# Editing a nanobody against a class IV aminotransferase

A tryptophan on a beta strand is the landmark of this binding site, offering a broad aromatic face among lysines and acidic residues. It belongs to the target, a class IV aminotransferase from the Terrabacteria group, possibly one domain of the full protein. The binder is a 124-residue nanobody.

Target sequence: MKNQLVIHDGFSLNQSDFLLLETILWQAHDGYFVLDYHLQRLKNSAIYFDFSVDINSLKTQLNKLAESFLNQAYKVRLLLNSDGEITYQTMSLSPVKNQELVKLGMCCTPVDSTNIFLYHKTTNRQVYEIAKAAFPDCDDVLLWNERGEITETSIGNIVVELNGELLTPPVKCGLLAGTFRANLLDKGKIREEIMTMETLKYSNRIYIINSVKKWREAVLISH

Starting nanobody: QVQLQESGGGLVQAGGSLRLSCAASGRTSDIFTMGWFRQAPGKEREFVAAVRWDLGTTYYADSVKGRFTISRDNAKNTVFLQMNSLKPEDTAVYYCAGTETPLNYSDSSSYDYWGKGTQVTVSS

Predicted starting complex, target first:
Amino acid sequence: MKNQLVIHDGFSLNQSDFLLLETILWQAHDGYFVLDYHLQRLKNSAIYFDFSVDINSLKTQLNKLAESFLNQAYKVRLLLNSDGEITYQTMSLSPVKNQELVKLGMCCTPVDSTNIFLYHKTTNRQVYEIAKAAFPDCDDVLLWNERGEITETSIGNIVVELNGELLTPPVKCGLLAGTFRANLLDKGKIREEIMTMETLKYSNRIYIINSVKKWREAVLISH
Amino acid sequence: QVQLQESGGGLVQAGGSLRLSCAASGRTSDIFTMGWFRQAPGKEREFVAAVRWDLGTTYYADSVKGRFTISRDNAKNTVFLQMNSLKPEDTAVYYCAGTETPLNYSDSSSYDYWGKGTQVTVSS
């Protein structure tokens, strides 16, 4: 079933051409990390935008693609068009070395939590690109919505360490439901909490999470 | 899931050295922090050392700082504890542990995976 309101206003012919996107970590002997979460998210977005997708065929193609992998880890980027055609891009990943803190700039203006492209992983990334352009000296930006609620970064979800707990903003704040985020929630490792800049003031640490890099500690570059 | 296996325990004279190894198998990509705990007879399990997978940051209990070194291999499948200048008080069963989160590296309740332990005995 099509959502006519979303399609008509937000989907002008010149601005609504987009692909659905999944980026999946593959590791030798472990396989595709949180694959079922990725496939379910892709299916849900395909239904929402009236894209065709055959999940069983996709699983078969992904398994076949992995037969060609010679290195210890890969990032697999999957692009789905409205007709159900899929393109794969693969990139070998080097072993993890000591990482540095991710420097975050606080975005100058709120995101609009009614923007549908916050809730689906697509090639329409204008919100993130505009926000990042304001902070060339930072690695990423911390986003927040019109209610003053912290949402996410351009590359992942946010987790805050506060009073011995790991907290993440709820999806309704205006953010992508990350697959690693979903896995951690299902395991009871993190919990949802609406957070503001005041909340961050009392936090111990900030982390960015996604299914490729998993946990990365971040620091907010304050003004 | 993740399985942890310690090795390298044994008997050593005071002032000596010993190197413990912890091999991880299974879904090792789930690990964020690995650490060592120890338990002497009649005492509570206590934190010894930990290392983070992301930044490589190491942490030590005050009682072992300067004497023990935690490290990891390049593939992040094995963690080592180099124990130098050993004292009789270091006598304990040493446990390798791992967790999927960065939370509270010194609290044993924060760790999800545990090895079976290896005995270290330091004679005077």
């Amino acid at each position: 079933m099509k959502n006519q309101l979303v399609i008509h206003d937000g989907f002008s012919l010149n601005q609504s051409d987009f692909l659905l996107l999944e980026t999946i970590l593959w590791q030798a002997h472990d396989g595709y990390f949180v694959l079922d979460y990725h496939l379910q998210r892709l299916k849900n977005s395909a239904i929402y935008f009236d894209f065709s997708v055959d999940i069983n065929s996709l699983k078969t193609q992904l398994n076949k693609l992995a037969e060609s992998f010679l290195n210890q880890a890969y990032k697999v980027r999957l692009l789905l068009n409205s007709d159900g055609e899929i393109t794969y891009q693969t990139m070998s990943l080097s072993p993890v070395k000591n990482q540095e803190l991710v420097k975050l700039g606080m975005c100058c203006t709120p995101v609009d939590s009614t923007n549908i492209f916050l809730y689906h992983k697509t090639t329409n990334r204008q919100v993130y690109e505009i926000a990042k352009a304001a902070f060339p000296d930072c690695d990423d930006v911390l986003l927040w919505n019109e209610r003053g609620e912290i949402t996410e970064t351009s590359i992942g979800n946010i987790v805050v360490e506060l009073n011995g707990e790991l907290l993440t903003p709820p999806v309704k704040c205006g953010l992508l439901a990350g697959t690693f985020r979903a896995n951690l929630l299902d395991k009871g490792k993190i919990r949802e909490e609406i957070m503001t800049m005041e909340t961050l003031k009392y936090s111990n640490r900030i982390y960015i999470i996604n299914s490729v890099k998993k946990w990365r500690e971040a620091v907010l570059i304050s003004h | 899931q993740v399985q942890l296996q310690e090795s390298g325990g044994g008997l050593v004279q005071a002032g000596g050295s010993l190197r413990l190894s912890c091999a991880a198998s299974g879904r090792t990509s789930d690990i964020f922090t690995m650490g060592w705990f120890r338990q002497a007879p009649g005492k509570e399990r206590e934190f010894v050392a930990a290392v983070r997978w992301d930044l490589g940051t190491t942490y030590y209990a005050d009682s072992v700082k300067g004497r023990f070194t935690i490290s990891r291999d390049n593939a992040k499948n094995t963690v080592f504890l180099q124990m130098n200048s050993l004292k009789p008080e270091d006598t304990a069963v040493y446990y390798c542990a791992g967790t999927e989160t960065p939370l509270n590296y010194s609290d044993s309740s924060s760790y999800d995976y545990w090895g079976k332990g290896t005995q270290v005995t330091v004679s005077s």

All structures here, and all verdicts on whether an edit helps binding, come from computation rather than measurement. Residues are numbered sequentially along each chain, not by an antibody scheme.

The tryptophan is target W215, met at the start by the binder's F32 in CDR1 and T101 and P102 in CDR3. Binder E100 and D112 form salt bridges with target K187 and K189, while CDR2 lies along the target loop around Q99. Each design edits the current lead, the best sequence so far, and is compared with it. Edits always refer to the binder.

## Design 1: F32Y and L103F

With F32Y and L103F, the binder's predicted hold on the target tightens. In CDR1, Y32 rests on target W215 as the phenylalanine did. In CDR3, F103 keeps the leucine's contacts with target E161, G164 and L166 and also reaches E165.

The pose shifts as well. Binder D30 gains a salt bridge to target K187, and binder R52 loses one to target E217. Binder S29 settles against target D30, giving up side-chain hydrogen bonds to target Q27 and K214. With so much moving, neither edit can take the credit alone. Both are carried forward.

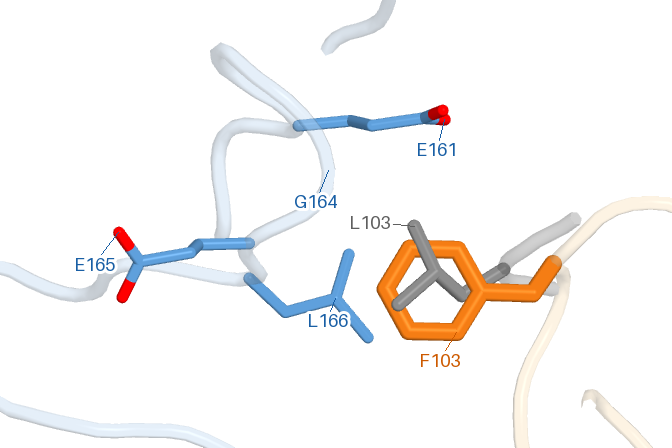
L103F beside target E161, G164, E165 and L166, with the old side chain gray, the new one orange and target residues blue. Here and below, any dashes link polar atoms that lie close in one sampled model; the text goes by what most predictions agree on, which may be fewer bonds.

## Design 2: S29Y and F103Y

Relative to the current lead, S29Y with F103Y is predicted to strongly disfavor complex formation, and the variant cannot be placed reliably on the target. In the lead, S29 of CDR1 hydrogen-bonds to target D30 and, through its backbone, to target K214. A tyrosine may be too large for that niche, although the new hydroxyl at 103, near target L166, could also be responsible.

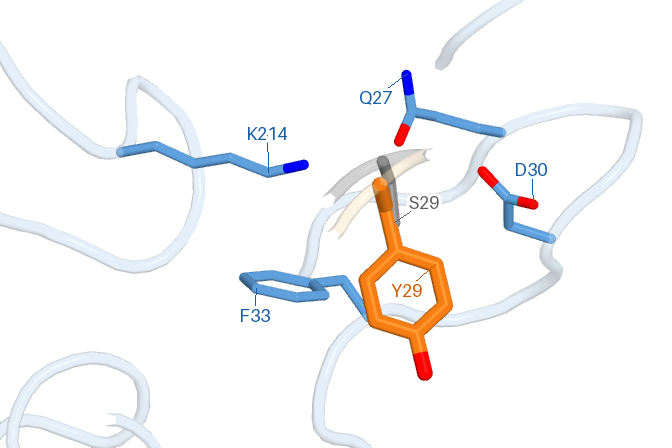
S29Y with target Q27, D30, F33 and K214.

## Design 3: Y32P and D54I

The Y32P and D54I variant is expected to bind far less tightly than the current lead, and its position is uncertain. Proline removes the ring that lay on target W215 and constrains the CDR1 backbone, a plausible cause. D54 in CDR2 only grazed target V96, but the effect of isoleucine there cannot be separated out.

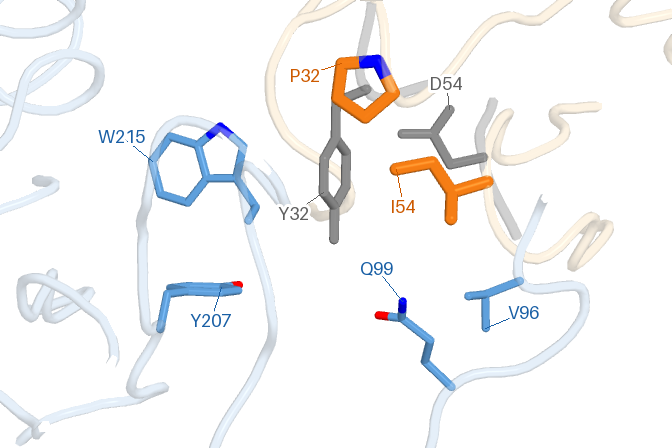
D54I and Y32P laid onto the earlier design's pose, with target V96, Q99, Y207 and W215.

## Design 4: R27E and D54F

After R27E and D54F, predicted affinity is greatly reduced, with no dependable binding geometry. Both original residues are peripheral: R27 in CDR1 brushes target D30, and D54 brushes target V96. Reversing a positive charge near an aspartate could introduce repulsion, and a bulky ring may suit the CDR2 turn poorly.

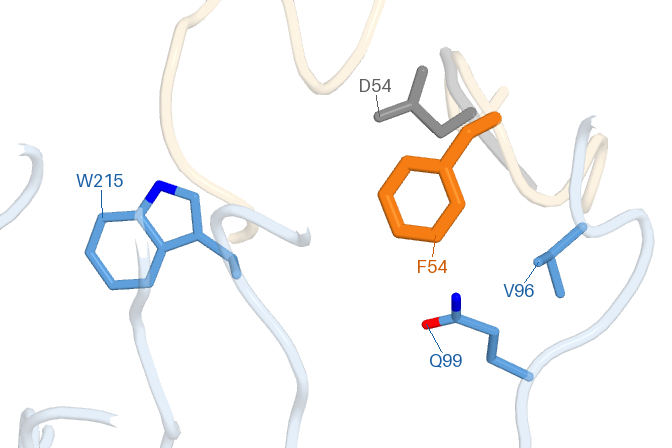
D54F laid onto the earlier design's pose, with target V96, Q99 and W215.

## Design 5: T28D and P102L

Pairing T28D with P102L scores far worse for predicted binding than the current lead, and no trustworthy complex emerges. P102 in CDR3 nestles among target L166, Y207 and W215. Proline rings stack well on aromatic faces and stiffen a loop, so leucine may sacrifice both fit and shape. T28D also puts a negative charge where CDR1 skims the acidic target D30.

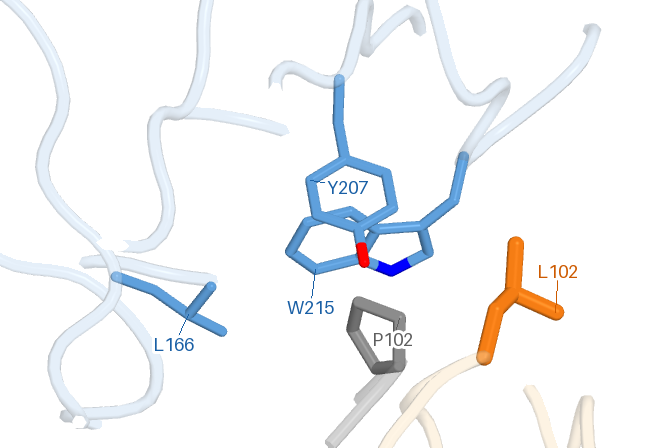
P102L laid onto the earlier design's pose, with target L166, Y207 and W215.

## Design 6: S29A and D112N

With S29A and D112N, the modelled grip on the target loosens. A29 touches target D30 and F33 and keeps the backbone hydrogen bond to target K214, but the hydrogen bonds to target D30 disappear. In CDR3, neutral N112 makes only glancing contact with target K189, where aspartate formed a salt bridge. Even these conservative edits remove polar pairings, and either loss could explain the decline.

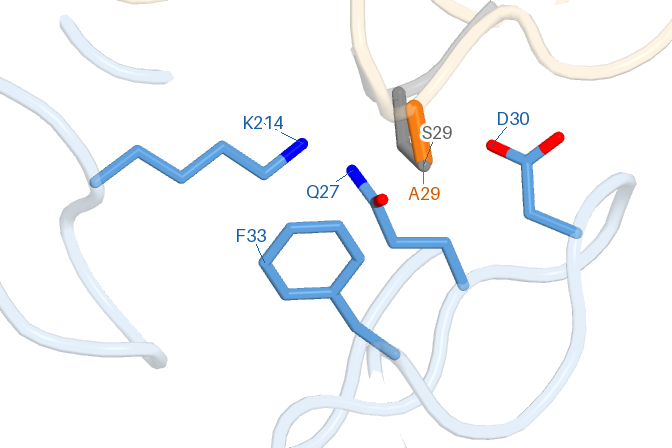
S29A with target Q27, D30, F33 and K214.

## Design 7: S29R and E100D

Compared with the current lead, S29R with E100D seems, in the model, to work heavily against complex formation, leaving the pose unresolved. Arginine might look like a partner for target D30, but it is much longer than serine and would also lie near target K214. In CDR3, E100 bridges to target K187 and leans on K189. Aspartate keeps the charge but may lack the reach.

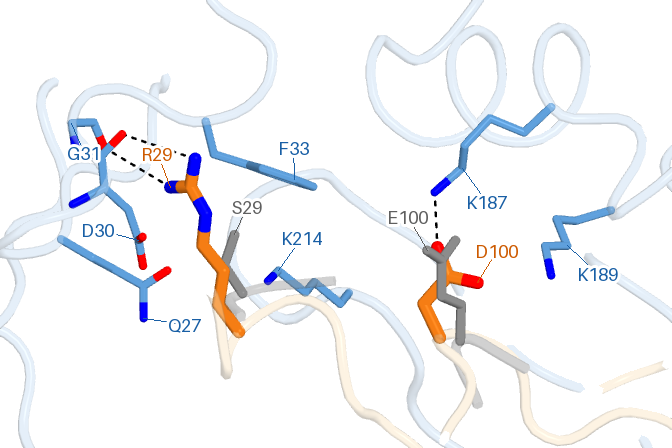
S29R and E100D with target Q27, D30, G31, F33, K187, K189 and K214.

## Design 8: L55V and Y105P

The L55V and Y105P variant is predicted to bind more tightly than the current lead. In CDR2, L55 lay against target N98 and Q99, whereas V55 meets target V96, a nonpolar partner that may suit it better. Position 105 in CDR3 has no lasting target contact before or after, so any benefit from proline is probably indirect, perhaps through a stiffer loop. Both edits join the lead.

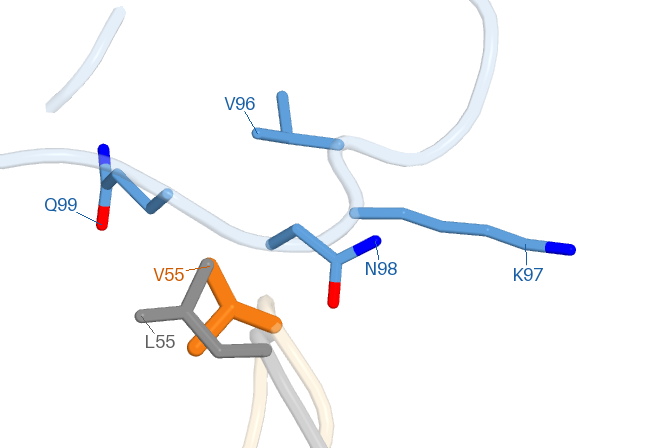
L55V with target V96, K97, N98 and Q99.

## Design 9: Y32F and T101Y

Computed affinity after Y32F and T101Y falls sharply, and the binder finds no convincing placement. Phenylalanine at 32 already sat on target W215 in the starting design, so suspicion falls more on T101Y. The compact CDR3 threonine fits against target L166 and K189, where a tyrosine may lack room.

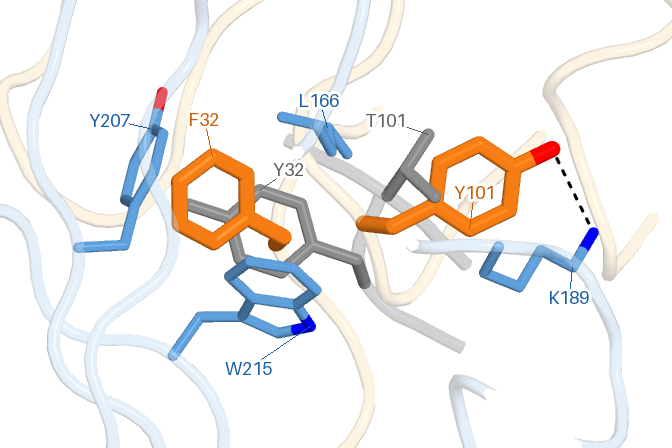
T101Y and Y32F with target L166, K189, Y207 and W215.

## Design 10: V55A and T101Q

Set against the current lead, V55A with T101Q gives much worse predicted binding and an unreliable pose. Alanine shortens the side chain that meets target V96, while glutamine puts a longer polar group by target L166 and K189. Together with the previous design, this suggests that position 101 prefers something compact, though neither design changes it alone.

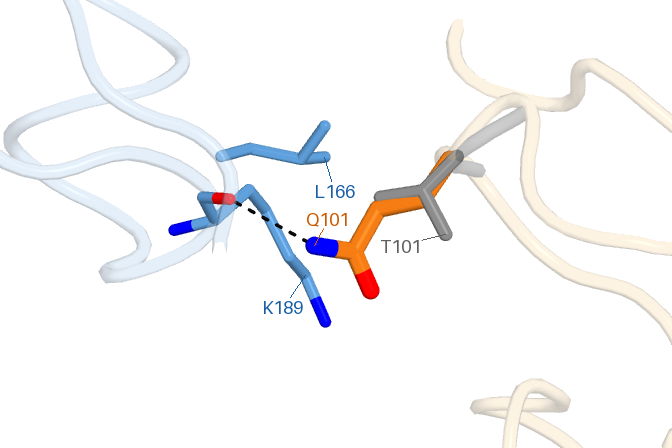
T101Q with target L166 and K189.

## Design 11: S29E and F103I

With S29E and F103I, the predicted hold weakens greatly. E29 touches target F33 and keeps the backbone bond to target K214, but it replaces hydrogen bonds to target D30 with a close approach of like charges. Binder T28 also loses a backbone hydrogen bond to that aspartate. I103 retains target L166 but no longer reaches E161 or G164. Repulsion and reduced packing may both contribute.

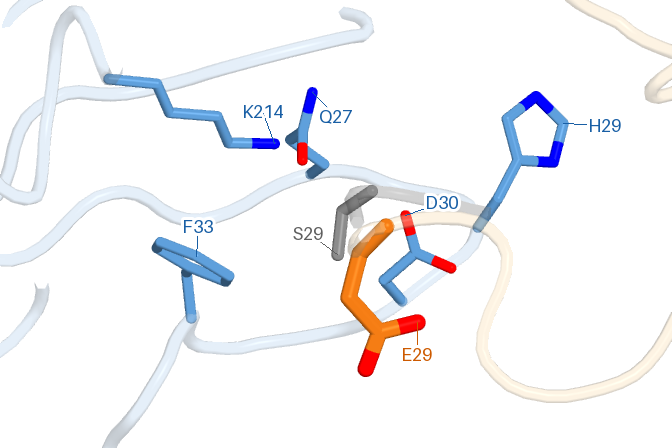
S29E with target Q27, H29, D30, F33 and K214.

## Design 12: D30G and Y32L

Relative to the current lead, D30G with Y32L is expected to make complex formation far less favorable, and the model cannot settle on a pose. Glycine removes binder D30's salt bridge to target K187 and adds flexibility to CDR1. Leucine is hydrophobic, but lacks the flat ring that Y32 presents to target W215. Either change could unseat the loop.

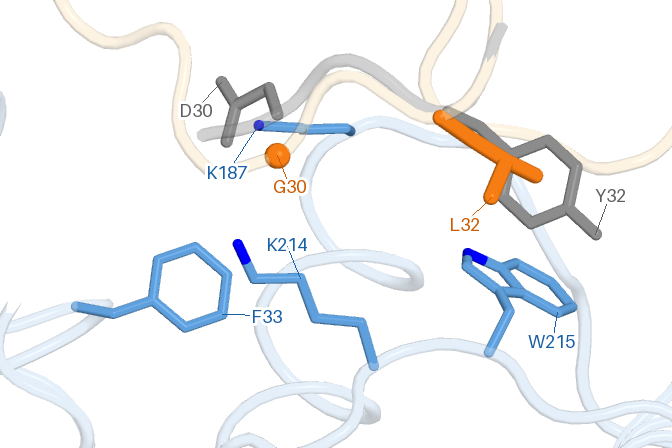
D30G and Y32L with target F33, K187, K214 and W215.

## Design 13: T33N and F103L

The variant carrying T33N and F103L is computed to bind more tightly than the current lead. Position 33 in CDR1 has no persistent target contact with either side chain. L103, the starting residue, touches target E161 and L166 but gives up G164, while binder T101 gains contact with target W215.

A small resettling of CDR3 may be involved. The result also cautions against crediting phenylalanine at 103 for the first design's gain. Both edits are kept.

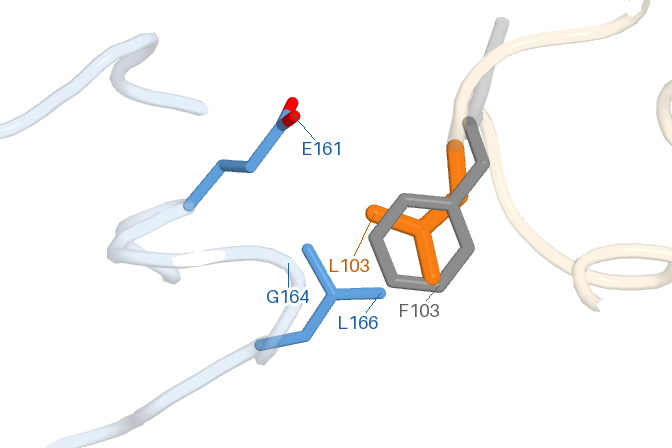
F103L with target E161, G164 and L166.

## Design 14: T57S and T99K

After T57S and T99K, predicted affinity is essentially unchanged. Neither position 57 in CDR2 nor position 99 in CDR3 engages the target consistently, before or after, which fits a neutral result. The current lead stays as it is.

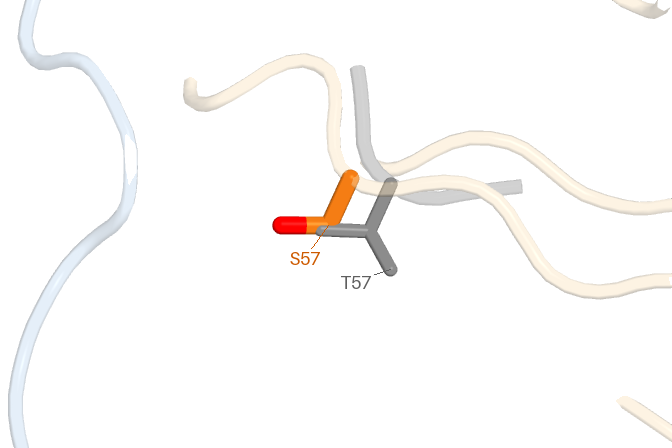
T57S, with no target residue close enough to be drawn.

## Design 15: S109K and S110N

Combining S109K and S110N gives better predicted binding than the current lead. Both lie in CDR3, and neither the serines nor their replacements maintain contact with the target. The contacts therefore do not explain the gain, though an effect on loop shape or overall charge is possible. Both edits are carried forward.

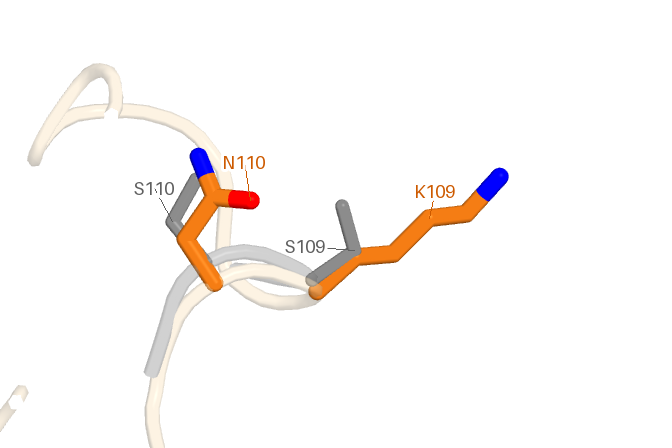
S109K and S110N, with no target residue close enough to be drawn.

## Design 16: T28L and D54V

With T28L and D54V, the binder's modelled hold slackens. Yet L28 makes a backbone hydrogen bond to target D30, and V54 rests against target V96, where the old residues had only slight contact. Binder S29 also gains a hydrogen bond to target Q27 and touches target F33.

These added contacts do not account for the decline. One possibility is that aspartate at 54 supports the CDR2 turn, which would also fit the designs with isoleucine and phenylalanine there.

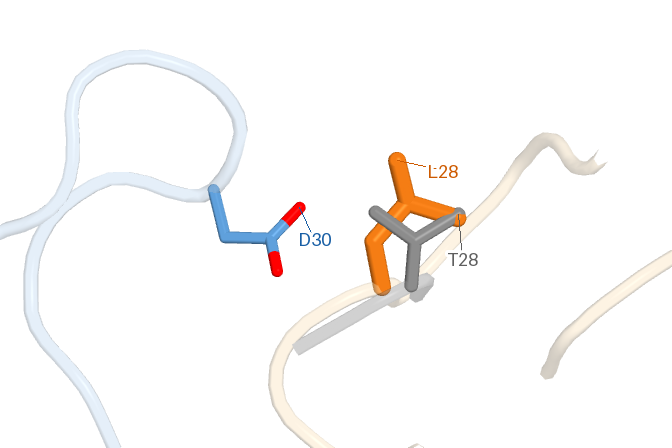
T28L with target D30.

## Design 17: T57S and T99K

Applied to the newer lead, T57S and T99K again seem to leave predicted complex formation about where it was. Both positions still lack sustained target contact, and the edits are not adopted.

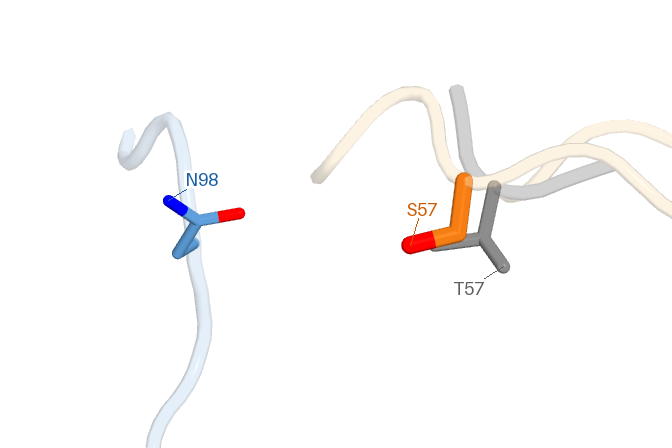
T57S with target N98.

## The resulting nanobody

Design 15 is the best overall. It carries F32Y, T33N, L55V, Y105P, S109K and S110N, with position 103 back at leucine. It is predicted to bind far better than the start, and its interface is modelled with confidence.

Final sequence: QVQLQESGGGLVQAGGSLRLSCAASGRTSDIYNMGWFRQAPGKEREFVAAVRWDVGTTYYADSVKGRFTISRDNAKNTVFLQMNSLKPEDTAVYYCAGTETPLNPSDSKNYDYWGKGTQVTVSS

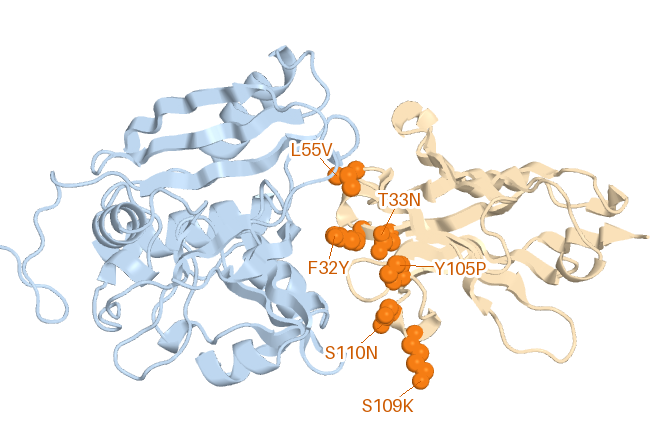
The whole final complex, with the target pale blue, the binder pale orange and side chains that differ from the start as orange spheres.

## What this target wants from a binder

Because the edits come in pairs, preferences at single positions are inferences. Around target W215, the predictions favor an aromatic ring at binder position 32 and proline at 102, which also meets target Y207. Beside target L166, they favor a compact threonine at 101 and leucine or phenylalanine at 103. Valine at 55 suits the target loop from V96 to N98.

The favored polar contacts are a small serine at 29, hydrogen-bonded to target D30 and K214, and acidic side chains facing the target's lysines: binder D30 and E100 for K187, and binder D112 for K189.

The predictions argue against bulk or charge at 29, larger residues at 101, losing the ring at 32, and shortening or neutralizing those acids. They also disfavor hydrophobic replacements for binder D54 and new negative charge near target D30. Loop positions without target contacts remain worth exploring, since edits there can raise predicted affinity, while extra contacts alone do not guarantee it.